# Mutating a minibinder against a folate-pathway kinase

The starting design is a helical minibinder of 74 residues, and it has no well-defined position on its target, 2-amino-4-hydroxy-6-hydroxymethyldihydropteridine pyrophosphokinase from Bacteroidales.

Target sequence: MHNVFIAFGTNMGNRRRMIEYALILCSDLIGKVVALSEIRASMPVGYDSDHEYLNGVFHLETRLEPEDILARCMAIERELGRVRTPGAGYEDRPIDLDILFYDDAIISKDNLVIPHPRMHERRFVIEPMNDLAPDFVHPTLKKSMKQLLDELNAN

Starting design: RKFPKDIKLTKKEIILLELAVFLRANGGKSGLGLIMEIAKRFSKKAQEYLDYIEENGSEEDLKEIMEALEEQRQ

Predicted complex (target, then binder):
């Protein structure tokens, strides 16, 4: 069994229901859901103040390899992308699923980078990770999720 | 065939059937592909609801189904 952390974000339609759909699909197609972070609202900078995101992290246990997890995340995103909301525009993202960590693995391929390369800069990722695993050490940066949060708060 | 309102579903089944209604409404029968594969792991009653949703894709039918599912959430 492997530990995987998947970030989610949704900004269109019934966002809580979209998270429920993603959770059920992940639990069935990827692995056992161990925990769900607190879900927090965030606003994209300088784009559209009416399209608030809800963000969080799933912690799953899985037998899948990282490439299979990526394929399953992409399939889930495509399936849920068919659930469109009225007035949705050209940048419609009903749900985004990003792999943050797979155990302490470091993977760098053309289409698969784990840990996710910009996660440490994103409060909407680092706060949920602190809900789930504040003492978890980023395998490349050698900093805990708590240390990364303290750095975000110092800026 | 009529949608049987008295059959109790688990919370997971209700949420999956709600997703099926939304996918059916937006993508027709072809929109249900992934959900139909997942349905093999569900109760026969939940599978019967999925078959009903697949066969009954009018806006009126899907609205009635969604209302019944939301009522069971309470």
């Amino acid at each position: 069994m492997h530990n995987v952390f998947i970030a989610f974000g949704t900004n269109m339609g019934n966002r809580r229901r979209m998270i429920e759909y993603a959770l059920i699909l992940c639990s069935d197609l990827i692995g056992k859901v161990v925990a769900l972070s607190e879900i927090r609202a965030s606003m994209p900078v300088g784009y559209d103040s009416d399209h608030e995101y809800l963000n969080g992290v799933f912690h799953l246990e899985t037998r899948l390899e990282p490439e299979d997890i990526l394929a399953r995340c992409m399939a889930i995103e495509r399936e849920l992308g068919r659930v469109r909301t009225p007035g949705a525009g050209y940048e419609d993202r009903p749900i985004d699923l990003d792999i943050l960590f797979y155990d302490d693995a470091i993977i760098s391929k053309d289409n698969l980078v784990i840990p996710h390369p910009r996660m440490h800069e994103r409060r909407f990722v680092i706060e949920p990770m602190n809900d789930l695993a504040p003492d978890f050490v980023h395998p490349t940066l050698k900093k805990s999720m708590k240390q990364l949060l303290d750095e975000l708060n110092a800026n | 065939r009529k949608f049987p309102k008295d059959i109790k579903l688990t919370k997971k089944e209700i949420i999956l059937l709600e997703l099926a209604v939304f996918l059916r409404a937006n993508g027709g029968k072809s929109g249900l592909g992934l959900i139909m594969e997942i349905a093999k792991r569900f109760s026969k009653k939940a599978q019967e609801y999925l078959d009903y949703i697949e066969e009954n894709g009018s806006e009126e039918d899907l609205k009635e189904i969604m209302e019944a599912l939301e009522e069971q959430r309470q």

Every structure here is computed, and every effect on binding is a judgment drawn from a predicted interface, not a measurement. All mutations are in the binder, and each trial is compared with the parent, the best design up to that point.

## Trial 1

What happens when p.Phe22Leu shrinks an aromatic side chain in helix 1 and p.Ile38Glu puts a charge in helix 2? Neither original residue has a reliable contact.

The pair is predicted to be neutral, and the parent stays. Leu22 rests against the target's Tyr21 and Val83, while Glu38 lies against the target's Asp28. Repulsion between the two acids may offset any gain in packing.

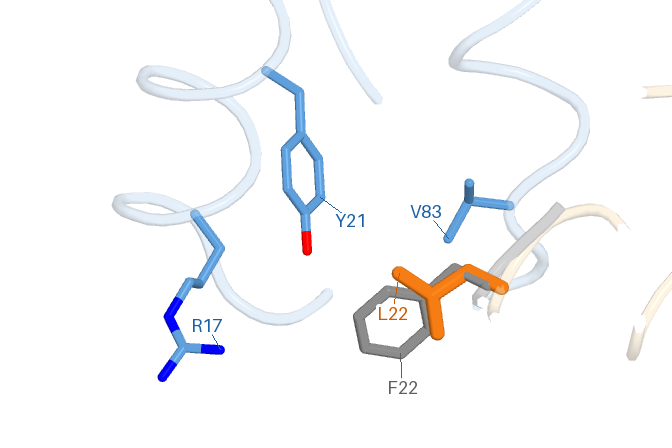
The p.Phe22Leu site beside target Arg17, Tyr21 and Val83, with the old side chain gray, the new one orange and target residues blue. Throughout, dashed lines are the polar contacts of just the one model drawn; only those that persist from model to model count as bonds in the text.

## Trial 2

Lys12, in helix 1, and Arg73, in a terminal loop, have no settled partners. How does the design respond to p.Lys12Ser with p.Arg73Lys?

It is predicted to bind more weakly, so both are dropped. The binder still finds no definite position, leaving no contacts to explain the decline.

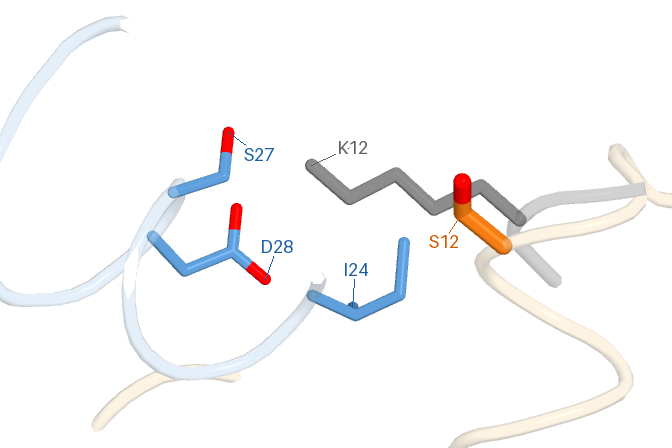
The p.Lys12Ser site with target Ile24, Ser27 and Asp28.

## Trial 3

Suppose helix 1 takes p.Lys12Val and p.Leu19Tyr, again at residues without established contacts. What comes of trading a charge for a branched hydrocarbon, and a leucine for a ring?

The result is a poorer predicted binder and is set aside. Its placement remains uncertain, so the cause is unclear.

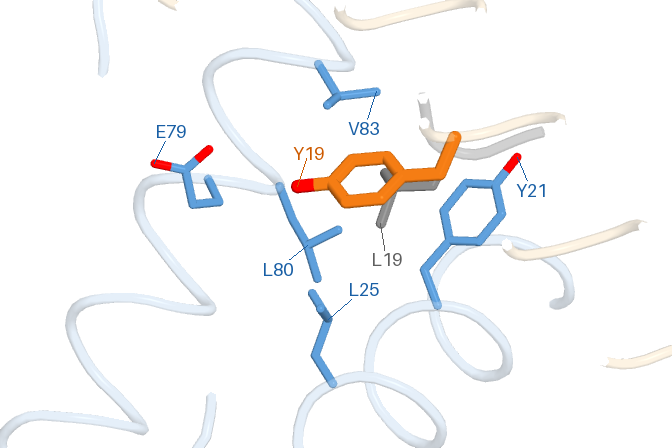
The p.Leu19Tyr site with target Tyr21, Leu25, Glu79, Leu80 and Val83.

## Trial 4

What if p.Ile15Lys in helix 1 and p.Leu34Lys in helix 2 turn two hydrophobic residues, neither with a known partner, into positive ones?

This is expected to reduce affinity, and the parent is retained. No dependable arrangement emerges, though losing nonpolar surface could leave less to bury against the target.

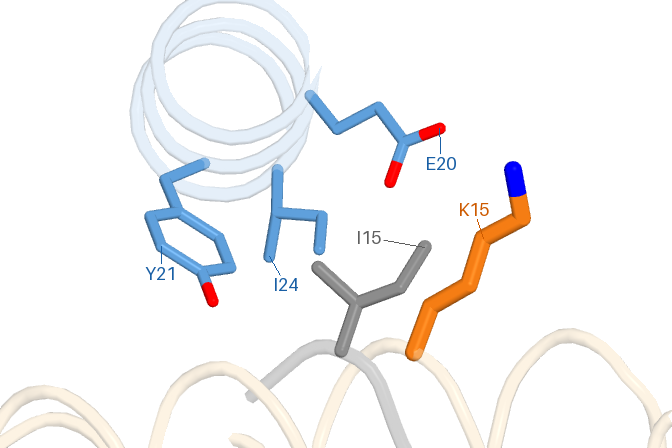
The p.Ile15Lys site with target Glu20, Tyr21 and Ile24.

## Trial 5

Ile15 still has no assigned contact. How does p.Ile15Tyr fare on its own?

The mutation is predicted to be deleterious and is discarded. The binder remains unplaced, but with both lysine and tyrosine appearing in poorer designs, a compact aliphatic side chain may suit this position.

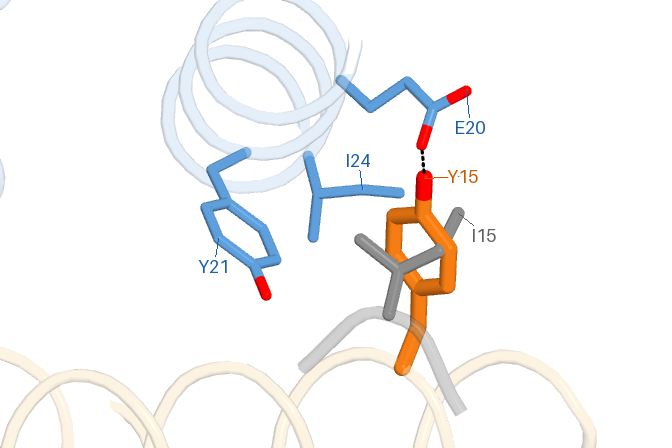
The p.Ile15Tyr site with target Glu20, Tyr21 and Ile24.

## Trial 6

In helix 2, p.Leu34Glu introduces a negative charge and p.Glu37Lys reverses one, both at residues with no firm contacts. Where does that leave the design?

Predicted affinity is essentially unchanged, and the parent stays. With neither design clearly docked, this says little about either position.

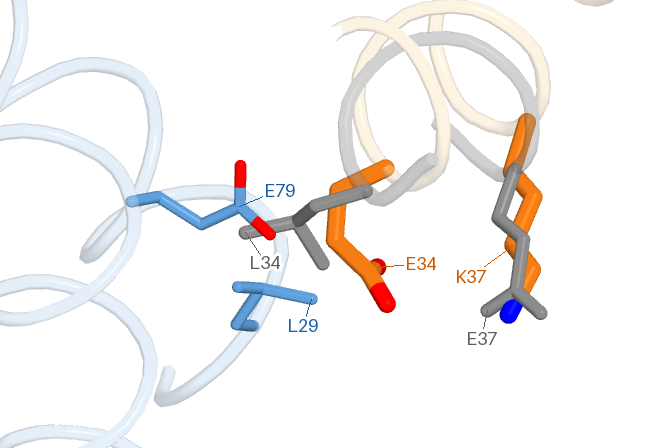
The p.Leu34Glu and p.Glu37Lys sites with target Leu29 and Glu79.

## Trial 7

Return to Phe22, which has no defined partner in the parent. What does p.Phe22Glu do by itself?

It is expected to enhance affinity greatly, and this design becomes the parent. The binder now takes a definite position, with Glu22 hydrogen bonding to the target's Tyr21 and packing against that ring and Val83. Leucine packs on the same two residues in trial 1 but cannot make the bond. Glutamate probably helps by combining a nonpolar stem with a polar tip, which could fix the binder's orientation.

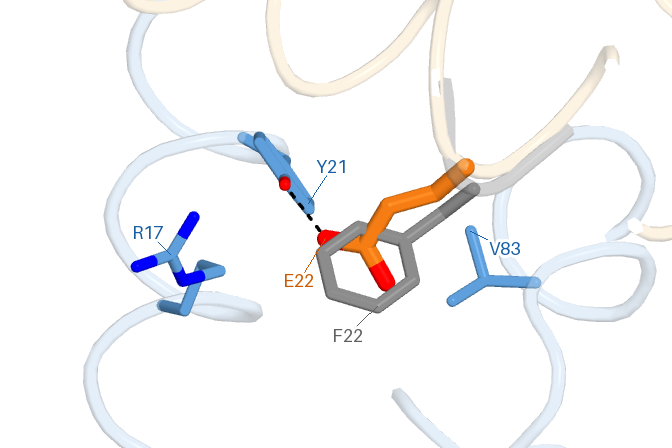
The p.Phe22Glu site with target Arg17, Tyr21 and Val83.

## Trial 8

Binder Leu19 now nestles against the target's Tyr21, Leu25 and Leu80, a helical turn from Glu22 and its hydrogen bond. What follows when p.Leu19Val and p.Glu22Asp shorten each by one carbon?

The design is predicted to bind far more weakly and is not kept. It loses its defined placement altogether. Reach probably matters here, although the two shortenings cannot be judged separately.

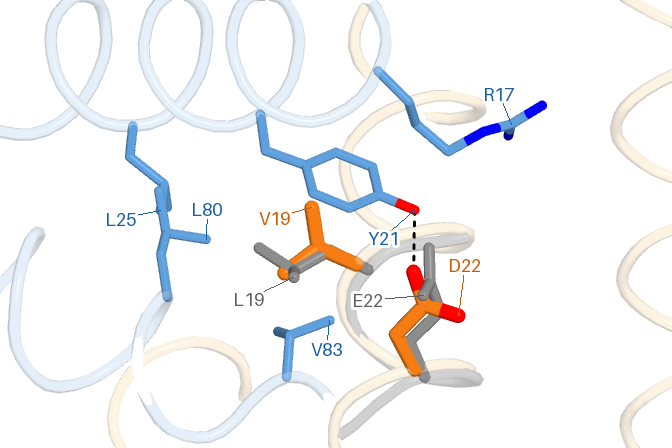
The p.Glu22Asp and p.Leu19Val sites with target Arg17, Tyr21, Leu25, Leu80 and Val83.

## Trial 9

Binder Met66, in helix 4, grazes the target's Arg17, and binder Arg73 forms a salt bridge with the target's Glu20. What is the effect of p.Met66Ala with p.Arg73Leu?

The pair is predicted to bind worse, so the parent stands. Neither new residue keeps a steady contact, and binder Glu70 also loses its salt bridge to target Arg17. This end of the binder appears to come loose without its charge pairs.

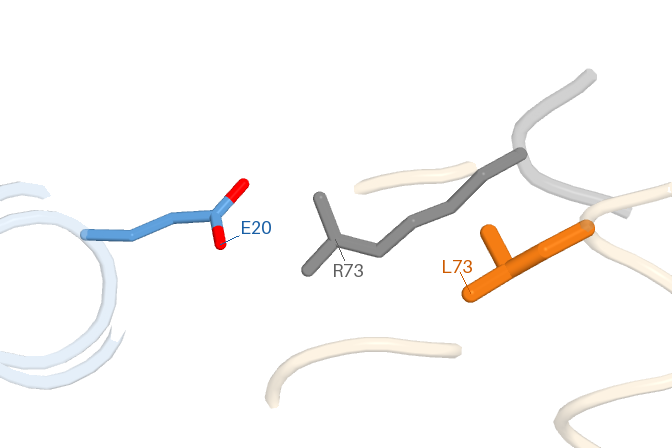
The p.Arg73Leu site with target Glu20.

## Trial 10

Binder Leu16 packs against target Ile24. Binder Leu34 meets the target's Leu29, Ala75, Ile76 and Glu79, with a backbone hydrogen bond to the last. How do the rings of p.Leu16Phe and p.Leu34Tyr compare?

They make a poorer predicted binder and are dropped. Phe16 only brushes target Ile24, Tyr34 keeps just the packing on target Leu29 and Glu79, and binder Lys12 loses a salt bridge to target Asp28. Rigid rings may fit these surfaces less closely than leucine does.

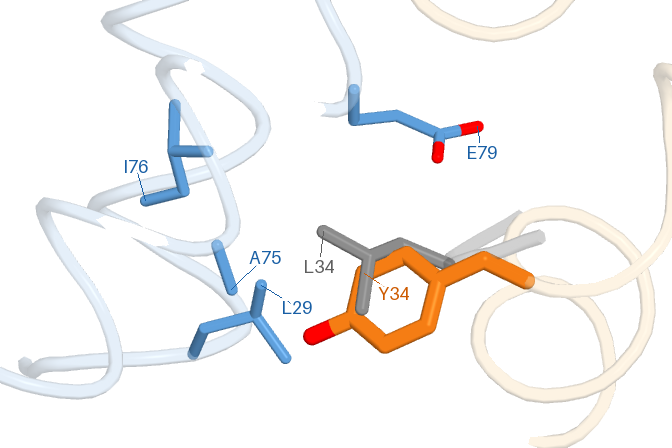
The p.Leu34Tyr site with target Leu29, Ala75, Ile76 and Glu79.

## Trial 11

Binder Leu23, in helix 1, lies against the target's Glu79 and Arg82, while Arg73 pairs with target Glu20. What should we expect from p.Leu23Met and p.Arg73Asp?

Predicted affinity falls sharply, and the parent remains. Met23 shifts to target Glu79 and Leu80, Asp73 has no lasting partner, and binder Glu22 loses its hydrogen bond to target Tyr21. An acid is a poor match for the target's Glu20, but altered packing may contribute too.

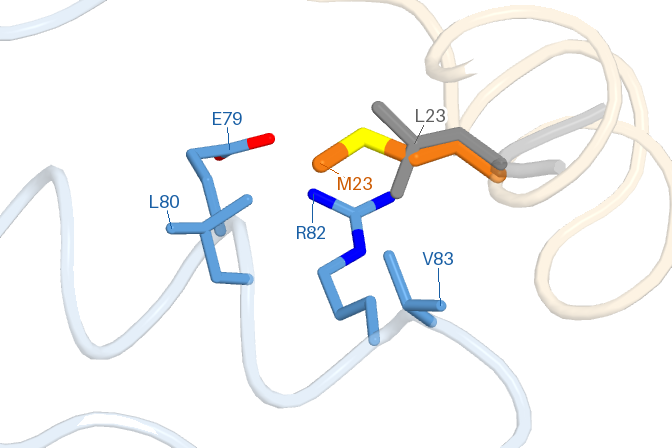
The p.Leu23Met site with target Glu79, Leu80, Arg82 and Val83.

## Trial 12

Binder Thr10 sits in a loop with no regular target contact, and Met66 only skims target Arg17. How do p.Thr10Ser and p.Met66Phe change things?

Together they are predicted to bind more tightly, and both pass into the new parent. Ser10 stays clear of the target, while Phe66 packs against target Arg17. An aromatic face suits arginine's flat, positive group, making Phe66 the likelier contributor, though it is not tested alone.

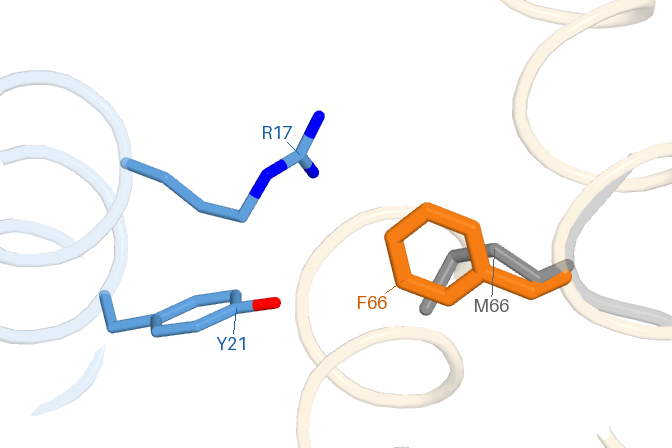
The p.Met66Phe site with target Arg17 and Tyr21.

## Trial 13

Binder Glu22 bonds to target Tyr21 and packs on it and Val83, while Glu70, in helix 4, pairs with target Arg17. What happens with p.Glu22Gln and p.Glu70Arg?

The combination is predicted to be strongly deleterious and is rejected. Gln22 keeps the hydrogen bond but not the packing, and Arg70 has no stable contact. Binder Phe66 leaves target Arg17, and binder Leu19 and Leu23 each lose a packing partner. New links, from binder Glu37 to target Arg72 and binder Arg41 to the backbone of target Asp28, do not compensate. Repulsion between Arg70 and target Arg17 may displace the binder, though Gln22 could share the blame.

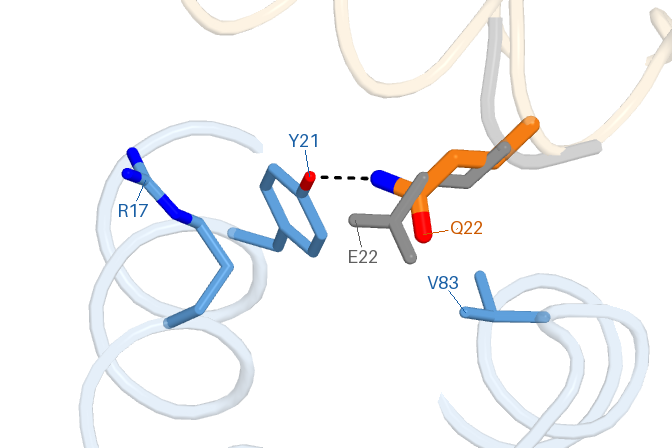
The p.Glu22Gln site with target Arg17, Tyr21 and Val83.

## Trial 14

Two binder residues lie by the target's Arg17 and Glu20. Glu18, in helix 1, pairs with the arginine and sits near the acid, while Arg73 does the reverse. What do p.Glu18Asp and p.Arg73Asp bring?

The design is predicted to bind much worse, and the parent is unchanged. Asp18 keeps the salt bridge and adds a hydrogen bond to target Tyr21, but binder Glu22 loses its hold on that tyrosine, and Asp73 makes no steady contact. Both trials containing Asp73 show large predicted losses, which casts suspicion on it without isolating it.

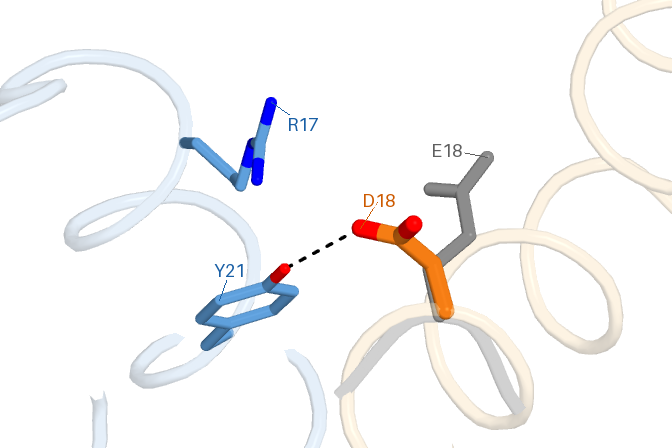
The p.Glu18Asp site with target Arg17 and Tyr21.

## Trial 15

Binder Asn26, in helix 1, hydrogen bonds to the backbone of target Arg82 and packs on target Arg84. Gly33, in helix 2, just brushes target Glu79. What comes of p.Asn26Gly with p.Gly33Lys?

This is a better predicted binder, and it becomes the parent. Yet Gly26 scarcely meets target Arg82, Lys33 has no persistent partner, binder Lys12 loses its salt bridge to target Asp28, and binder Leu34 leaves target Ala75. The contacts do not explain the gain.

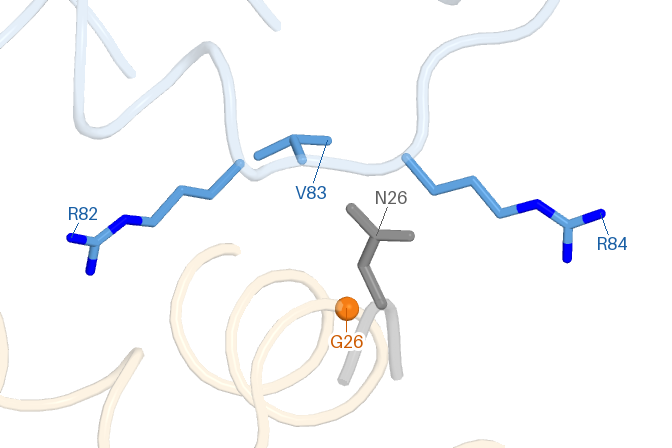
The p.Asn26Gly site with target Arg82, Val83 and Arg84.

## Trial 16

Binder Phe42, in a loop, lightly touches target Asp28, and Arg73 still pairs with target Glu20 close to Arg17. How does the design take p.Phe42Val and p.Arg73Gln?

They are expected to reduce affinity and are not carried forward. Neither holds a target contact, and packing is lost between binder Leu23 and target Glu79, and between binder Ile38 and target Leu29. Glutamine cannot form the salt bridge, a plausible cost, though the smaller Val42 may also matter.

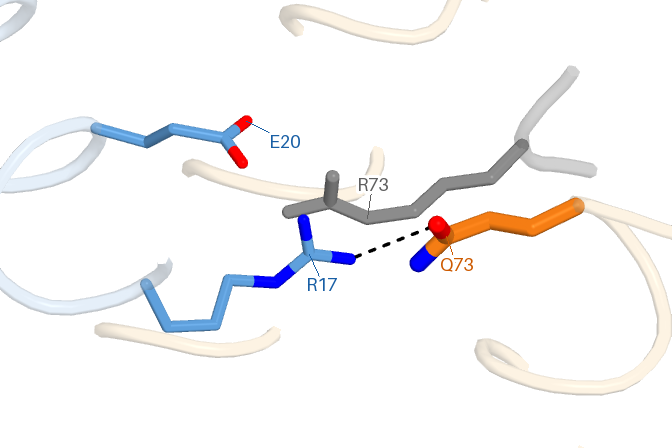
The p.Arg73Gln site with target Arg17 and Glu20.

## Trial 17

Binder Pro4 and Gly57 lie in loops, with no sustained target contact. What do p.Pro4Leu and p.Gly57Ala do?

The pair is predicted to be deleterious, and the parent stays. Both sites remain away from the target, although binder Lys12 regains its salt bridge to target Asp28 and binder Ser30 bonds to target Arg82. Those additions do not account for the decline. Proline and glycine have unusual backbone preferences, so replacing them may disturb the binder's own shape.

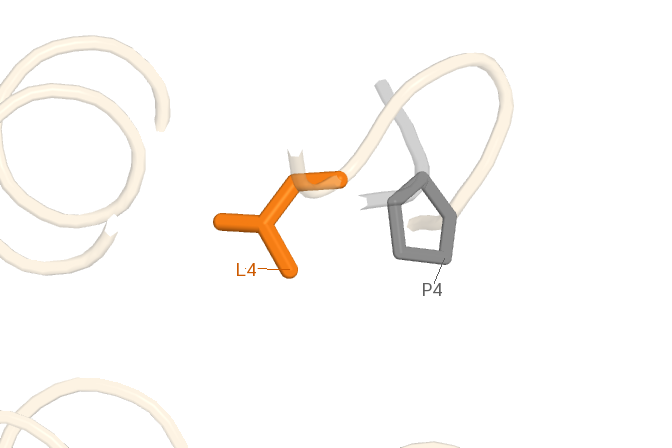
The p.Pro4Leu site, with no target residue near enough to be drawn.

## What this target wants from a binder

The best design comes from trial 15 and carries p.Thr10Ser, p.Phe22Glu, p.Asn26Gly, p.Gly33Lys and p.Met66Phe. It has a confidently modelled interface and is predicted to bind far better than the start.

Final design: RKFPKDIKLSKKEIILLELAVELRAGGGKSGLKLIMEIAKRFSKKAQEYLDYIEENGSEEDLKEIFEALEEQRQ

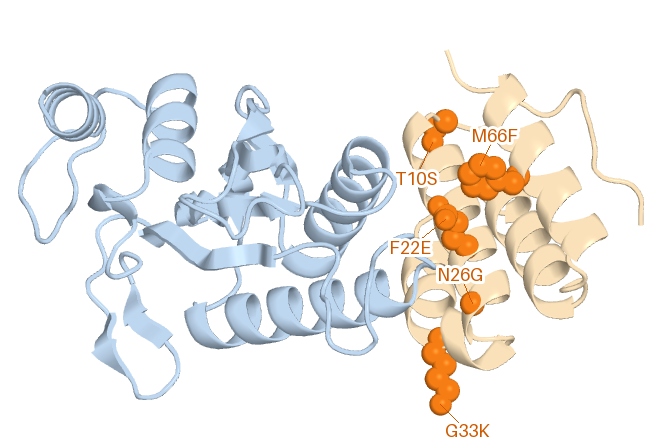
The final complex, with the target pale blue, the binder pale orange and side chains that differ from the start as orange spheres.

The predictions favor glutamate at binder position 22, long enough to bond to target Tyr21 while packing on Val83. Around it they favor aliphatic side chains: binder Ile15, Leu16 and Leu19 cover the target's Tyr21, Ile24, Leu25 and Leu80, while binder Leu23, Leu34 and Ile38 meet its Leu29, Glu79 and Arg82.

At the edges, the modelled interface matches charges. Binder Glu18 and Glu70 pair with target Arg17, which also supports the ring of binder Phe66. Binder Arg73 pairs with target Glu20, and binder Arg41 with target Asp28.

The predictions argue against rings at binder positions 15, 16, 19 and 34, shorter side chains at 19 and 22, reversed charges at 70 and 73, and replacing the loop residues Pro4 and Gly57. Most of these warnings come from paired mutations, and some from designs with no defined placement, so they are less secure than the predicted benefit of Glu22.